# Reshaping a minibinder against a DUF5615 domain

The target was a DUF5615 domain-containing protein from a candidate bacterial phylum, and the starting design was a 69-residue minibinder. All structures and binding effects here were computed, and none was measured.

Target sequence: MKAIEMKFLLDENVAKSVAQGLREADFTVFHILDIGLVGATDEKVFAFAREKKLIIITHDKDFSNLIRFPLRKHYGVIILRLSNQTPPNVIFYLRRFLAARKNIKSKLVILSEGGARIIT

Starting design: QPWVYEITTGSDLVDMLLEFYGGDPKTREFLEKLRKYVKKLEKKGYSFKEILEIIAILWEAFEKWLAAQ

The binder met the target in three places. Its N-terminal stretch paired with a target strand, with W3, Y5 and I7 making backbone hydrogen bonds to target A116 and I118, while the W3 ring lay among target Y93, R96, F97 and L111. Its first helix placed L13, M16, E19, F20 and Y21 across target K61, R81, I110, R117 and I119. Its third helix set L52, A56, E60 and E63 along the target loop containing N65, L66 and I67.

Each variant was built from and compared with the best design so far, called the reference.

## 1. F20M and Y21F

The F20M, Y21F variant was predicted to bind far more tightly than the starting design. In the first helix, M20 kept the phenylalanine's contacts with target R81 and I110, and added packing and a backbone hydrogen bond with K61. F21 still leaned on target K61 but lacked the tyrosine's hydrogen bonds to S64 and the K61 backbone.

A flexible methionine and a ring without a hydroxyl may have let the helix seat better, though neither swap can be credited separately. This variant became the reference.

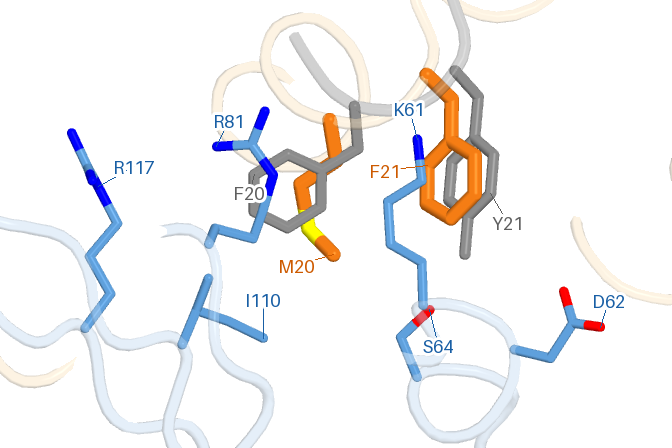
F20M and Y21F near target K61, S64, R81 and I110, with old side chains gray, new ones orange and target residues blue. In every panel, a dashed line is a polar contact in that particular model; the text follows the consensus of the predictions, so the two can differ.

## 2. Y5Q

When Y5Q was made, predicted binding became far worse. Glutamine preserved the strand's backbone hydrogen bonds to target A116 and I118, but lost the tyrosine's packing against R117. Binder W3 also lost touch with target Y93, R96 and F97. An aromatic face suits an arginine side chain, and this one may have steadied the whole N-terminal stretch. Y5 stayed.

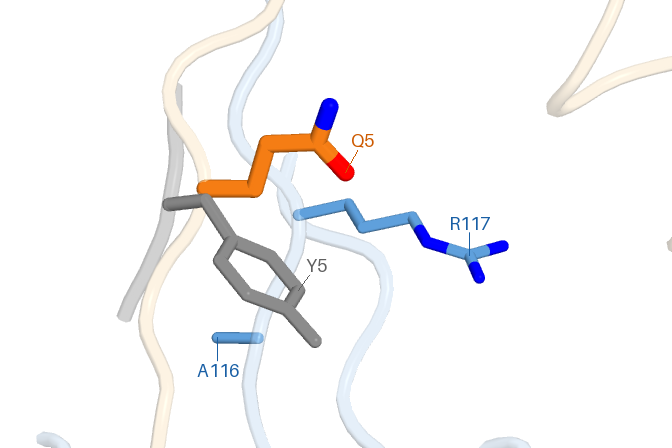
Y5Q beside target A116 and R117.

## 3. E19D

With E19D, the binder's modelled grip was about the same. The shorter acid in the first helix retained both the salt bridge to target R117 and the backbone hydrogen bond to R81. Losing a methylene apparently mattered little, and the reference kept E19.

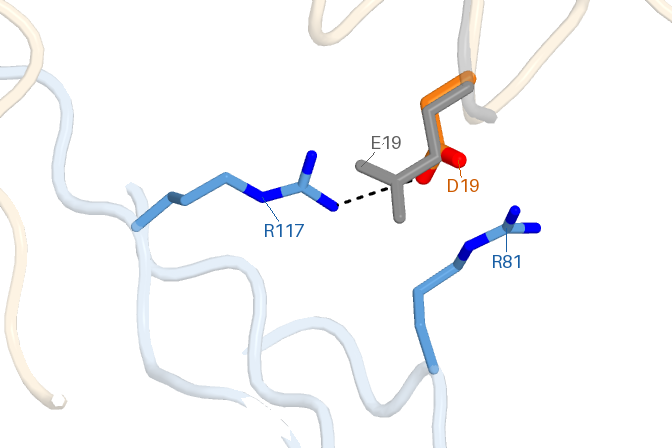
E19D beside target R81 and R117.

## 4. E19R

The E19R swap left predicted affinity roughly unchanged. It replaced the salt bridge to target R117 with a close approach of two positive charges, and the backbone hydrogen bond to R81 disappeared. Tolerance of a full charge reversal suggests that the bridge contributed little, perhaps because water screened it. The reference was unchanged.

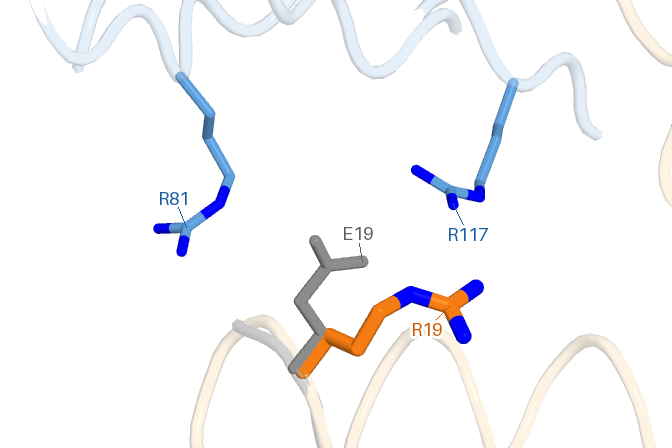
E19R beside target R81 and R117.

## 5. W3D

The W3D variant was predicted to bind less tightly than the reference. Tryptophan had packed against target Y93, R96, F97, L111, G114 and G115 and hydrogen-bonded to the E113 backbone. Aspartate kept only the backbone pairing with A116, and binder V4 lost contact with target F97.

Binder P2 and I7 picked up contacts with target R96 and I118, respectively, but these apparently could not replace a large ring on a mostly nonpolar surface. W3 was retained.

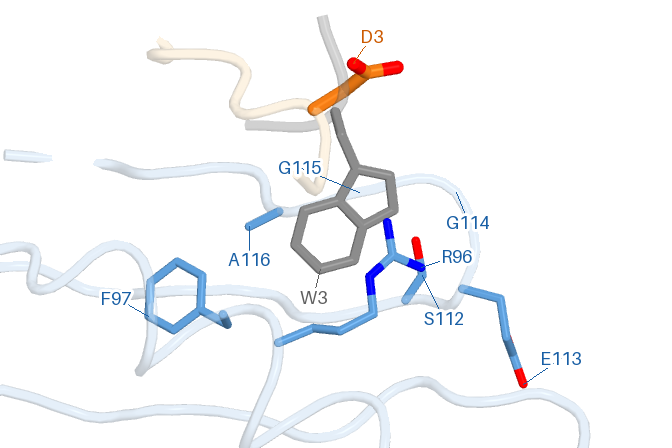
W3D among target R96, F97, E113, G114, G115 and A116.

## 6. E60I

Once E60I was introduced, the binder was expected to bind far worse. Both side chains packed against target I67 from the third helix, and the only contact lost was binder E19's backbone hydrogen bond to target R81, so the contacts do not explain the size of the drop. A branched, nonpolar residue may fit poorly near polar target N65 and R68. The swap was dropped.

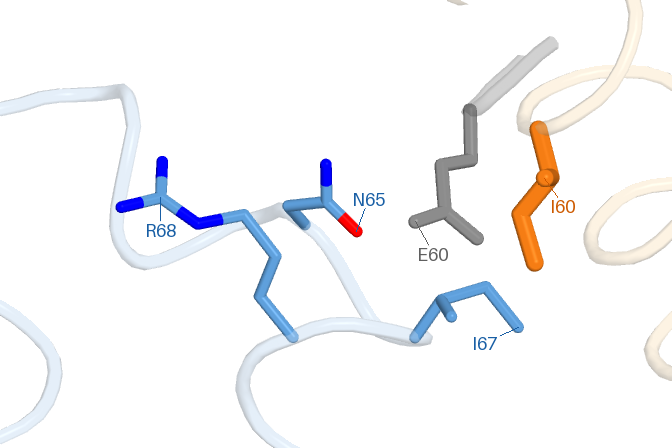
E60I beside target N65, I67 and R68.

## 7. M20A and E60L

With M20A and E60L, the modelled grip was far weaker. Alanine gave up methionine's packing on target K61, R81 and I110, and its backbone hydrogen bond went to R81 instead of K61. Binder E19 lost its bonds to target R81 and R117. L60 still touched target I67 and also reached N65.

New contacts from binder W3 to target R117 and from V4 to R101 did not compensate. Either the smaller residue at 20 or the nonpolar one at 60 could have been responsible, and neither was kept.

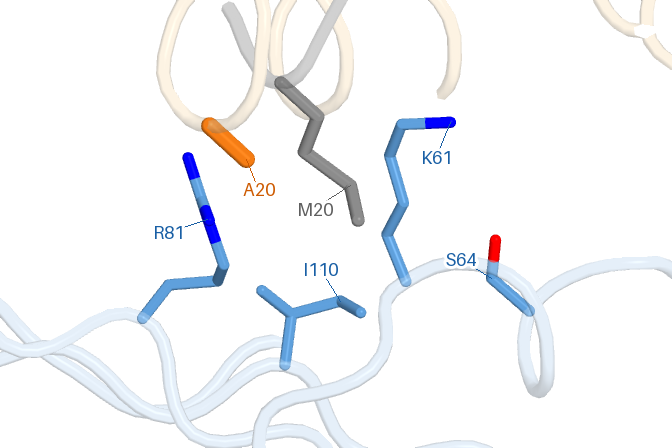
M20A near target K61, S64, R81 and I110.

## 8. I57V

The I57V swap had little effect on computed affinity. From the third helix, isoleucine only grazed target I67, and valine did likewise, so there was probably little packing to lose. Binder E19's backbone hydrogen bond to target R81 vanished without evident cost. I57 stayed.

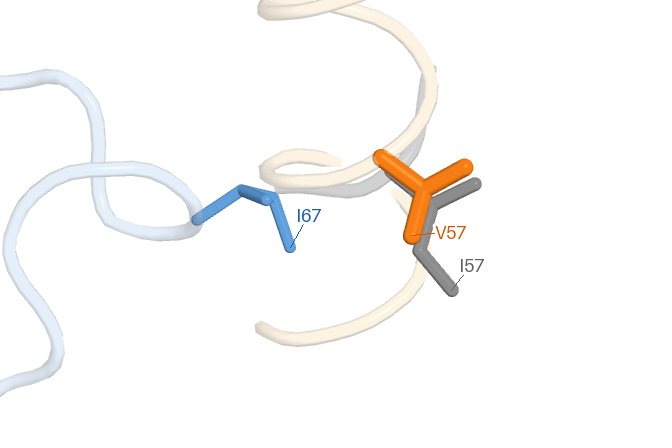
I57V beside target I67.

## 9. V4L

The V4L variant bound less tightly than the reference in the prediction. Valine, on the binder's strand, had packed against target F97 and I118. Leucine kept F97 but exchanged I118 for A100, while binder E6 gained a salt bridge to target R101. Compact, beta-branched valine favors strands and probably fitted better against the partner strand. V4 was retained.

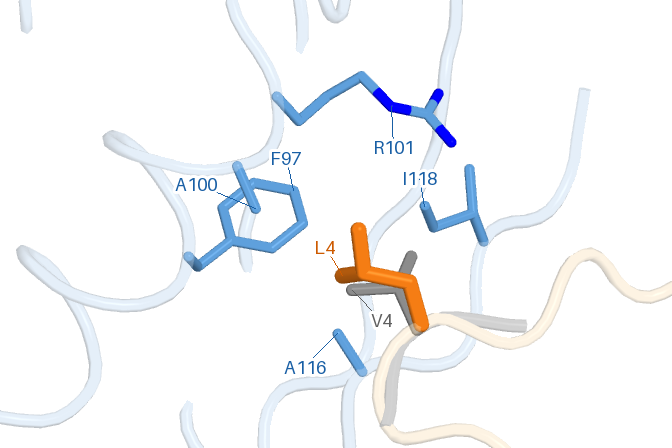
V4L among target F97, A100, R101 and I118.

## 10. F21S

When F21S was made, predicted binding worsened. Phenylalanine had rested on target K61, whereas serine made no lasting contact with the target. Binder M20 also stopped packing on target R81 and formed a backbone hydrogen bond to it, while E19 lost its own. The ring probably helped by covering the lysine's hydrocarbon stem, so the reference kept F21.

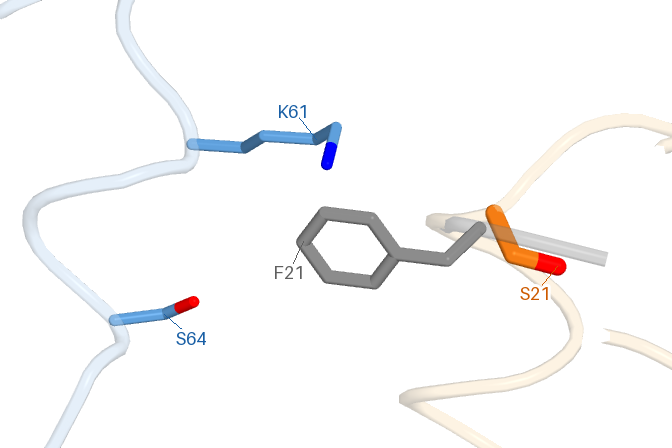
F21S beside target K61 and S64.

## 11. M20D

With M20D, the binder was predicted to grip far worse. Aspartate formed a salt bridge to target R117, but surrendered the packing on K61, R81 and I110 and the backbone hydrogen bond to K61. Despite the surrounding positive charges, this site seemed to need a side chain long and nonpolar enough to lie against the isoleucine and the stems of the basic residues. M20 stayed.

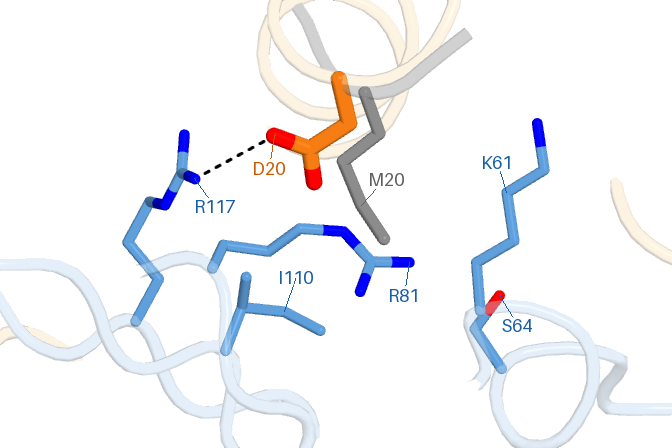
M20D among target K61, R81, I110 and R117.

## 12. W3Q and K49H

Together, W3Q and K49H reduced predicted affinity. Glutamine, like aspartate before it, kept only the backbone pairing with target A116, and the neighboring binder contacts shifted in much the same way. In the third helix, K49 had hydrogen-bonded to the backbone of target T120, which histidine merely brushed.

The resemblance to W3D points toward the missing tryptophan, but the two swaps were not separated. Neither was carried forward.

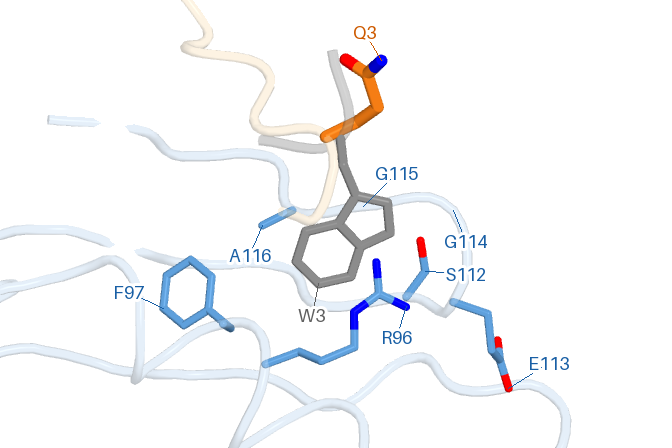
W3Q among target R96, F97, E113, G114, G115 and A116.

## 13. M16L

The M16L variant was predicted to bind more tightly than the reference. Leucine kept methionine's packing on target I110 and R117 but no longer reached I119. One helical turn away, binder E19 gained a salt bridge to target R81.

Since changes at 19 had mattered little, the benefit may have come instead from leucine, a good helix former with fewer rotatable bonds, fitting this patch more snugly. M16L joined the reference.

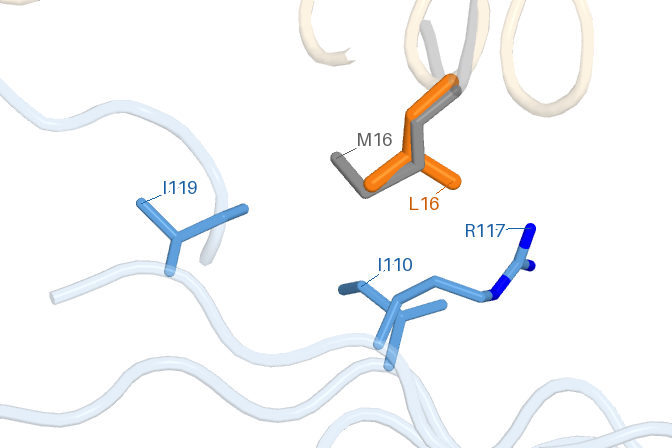
M16L against target I110, R117 and I119.

## 14. I7F and L16V

When I7F and L16V were combined, predicted binding was far worse. In the reference, I7 packed on target R117 and I119 and paired with the I118 backbone, while L16 lay on I110 and R117. The variant could not be placed reliably on the target, so its contacts are unknown. Phenylalanine may have crowded the strand's end, or valine may have suited the helix poorly. Both swaps were discarded.

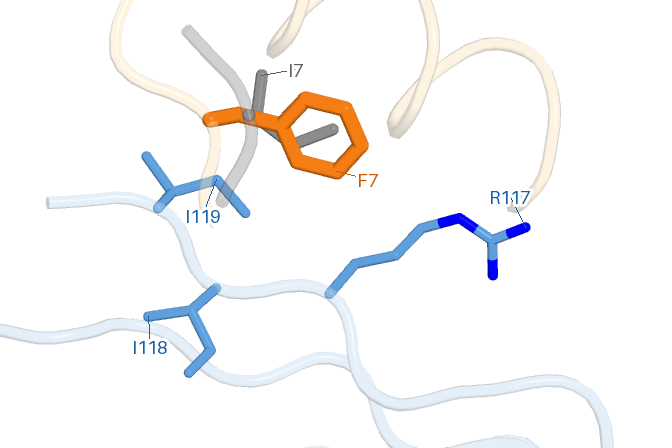
I7F near target R117, I118 and I119.

## 15. I57L

With I57L, the computed grip stayed about the same. Leucine turned a glancing contact with target I67 into proper packing, without a clear benefit. Taken with I57V, this suggested a peripheral position that accepts several aliphatic side chains. The reference kept I57.

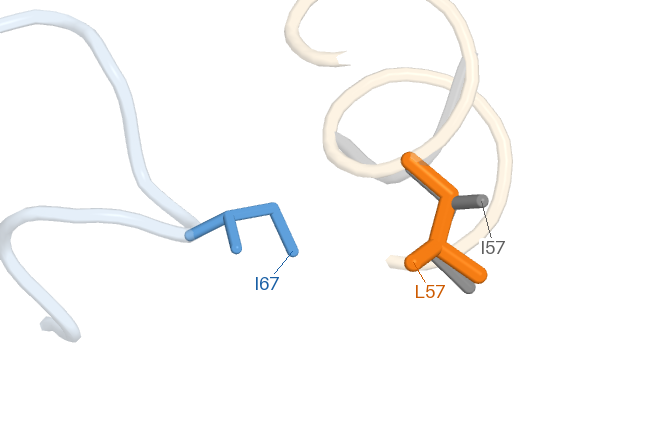
I57L beside target I67.

## 16. E60D

The E60D swap raised predicted affinity. In this reference, glutamate packed against target N65 and I67. Aspartate preserved both contacts and added a hydrogen bond to N65. The shorter side chain probably held its carboxylate at a better distance from the asparagine amide, a bond that neither isoleucine nor leucine could offer. E60D was carried into the reference.

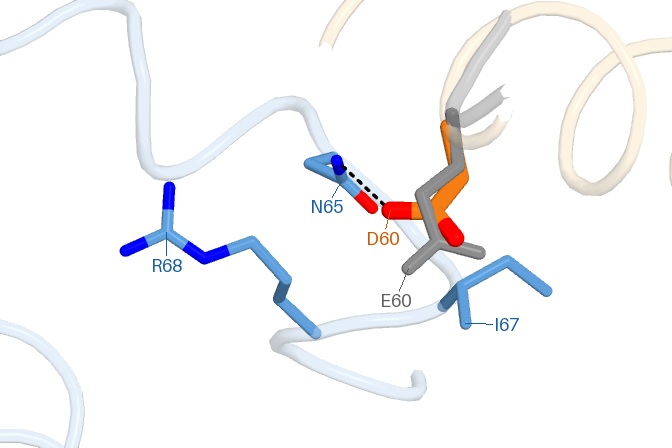
E60D beside target N65, I67 and R68.

## 17. E19N

The E19N variant was expected to bind about as tightly as the reference. Glutamate's salt bridges to target R81 and R117 gave way to side-chain and backbone hydrogen bonds with R81. Elsewhere, binder W3 gained a backbone hydrogen bond to target R117, and K49 lost its bond to T120. Charge at 19 again appeared dispensable, and the reference was unchanged.

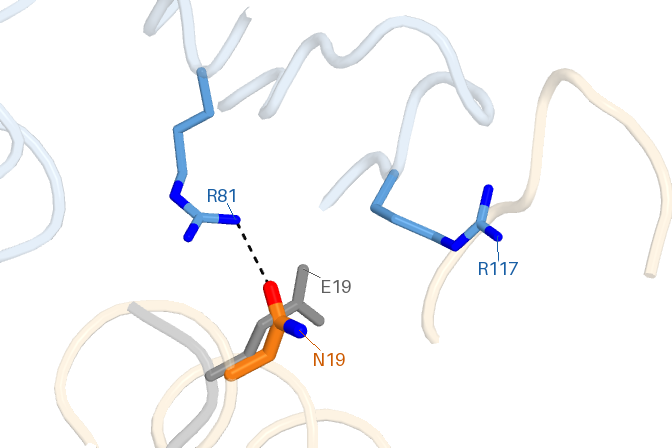
E19N beside target R81 and R117.

## 18. V4L and A56D

When V4L and A56D were made together, modelled binding became far worse. L4 kept target F97 but lost valine's contacts with A116 and I118, and binder E6 again bridged to target R101. In the third helix, D56 touched target L66 as well as I67, while binder D60 lost its hydrogen bond to target N65.

V4L alone had been unfavorable in an earlier reference. Pressing a carboxylate against two nonpolar residues plausibly added to the cost, although A56D was never tried alone. Neither swap was kept.

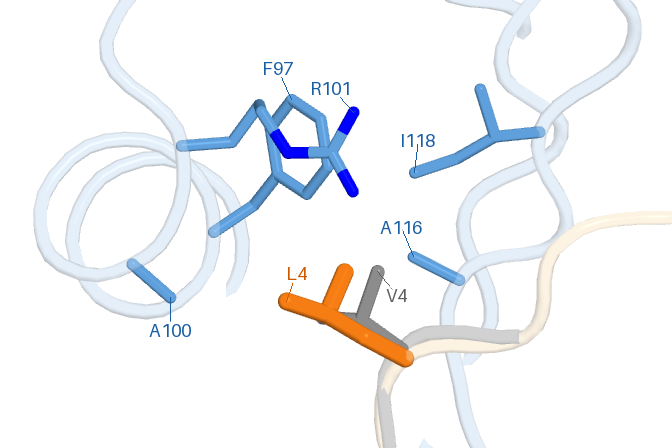
V4L among target F97, A100, A116 and I118.

## The resulting design

The best design overall was variant 16, carrying M16L, F20M, Y21F and E60D. It was predicted to bind far better than the start, with a confidently modelled interface.

Final design: QPWVYEITTGSDLVDLLLEMFGGDPKTREFLEKLRKYVKKLEKKGYSFKEILEIIAILWDAFEKWLAAQ

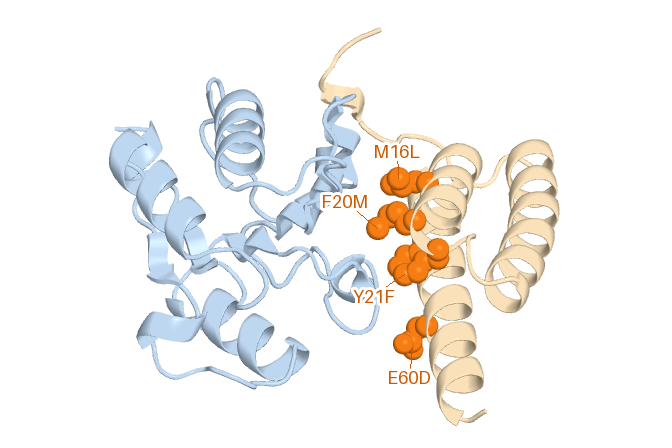
The final complex, with the target pale blue, the binder pale orange and side chains that differ from the start shown as orange spheres.

## What this target wants from a binder

The predictions favored a binder strand paired with target A116 and I118 and supported by well-fitted side chains: a large aromatic at 3 against Y93, R96 and F97, a compact valine at 4, and an aromatic at 5 over R117. Backbone pairing alone did not preserve predicted affinity. Binder I7 was changed only alongside another swap, so its own role is less certain.

In the first helix, they favored nonpolar packing across target I110 and the stems of K61, R81 and R117, with leucine at binder position 16 and the methionine and phenylalanine pair at 20 and 21. In the third helix, they favored a short acid at 60 hydrogen-bonded to target N65. Position 19 tolerated acidic, basic and neutral polar residues, and 57 accepted each aliphatic residue tried.

The predictions argued against polar replacements for the rings at binder positions 3, 5 and 21, leucine at 4, aspartate at 20 and isoleucine at 60. Evidence against an acid at 56 was only suggestive. Around this target's basic residues, modelled binding appeared to depend more on close packing than on salt bridges.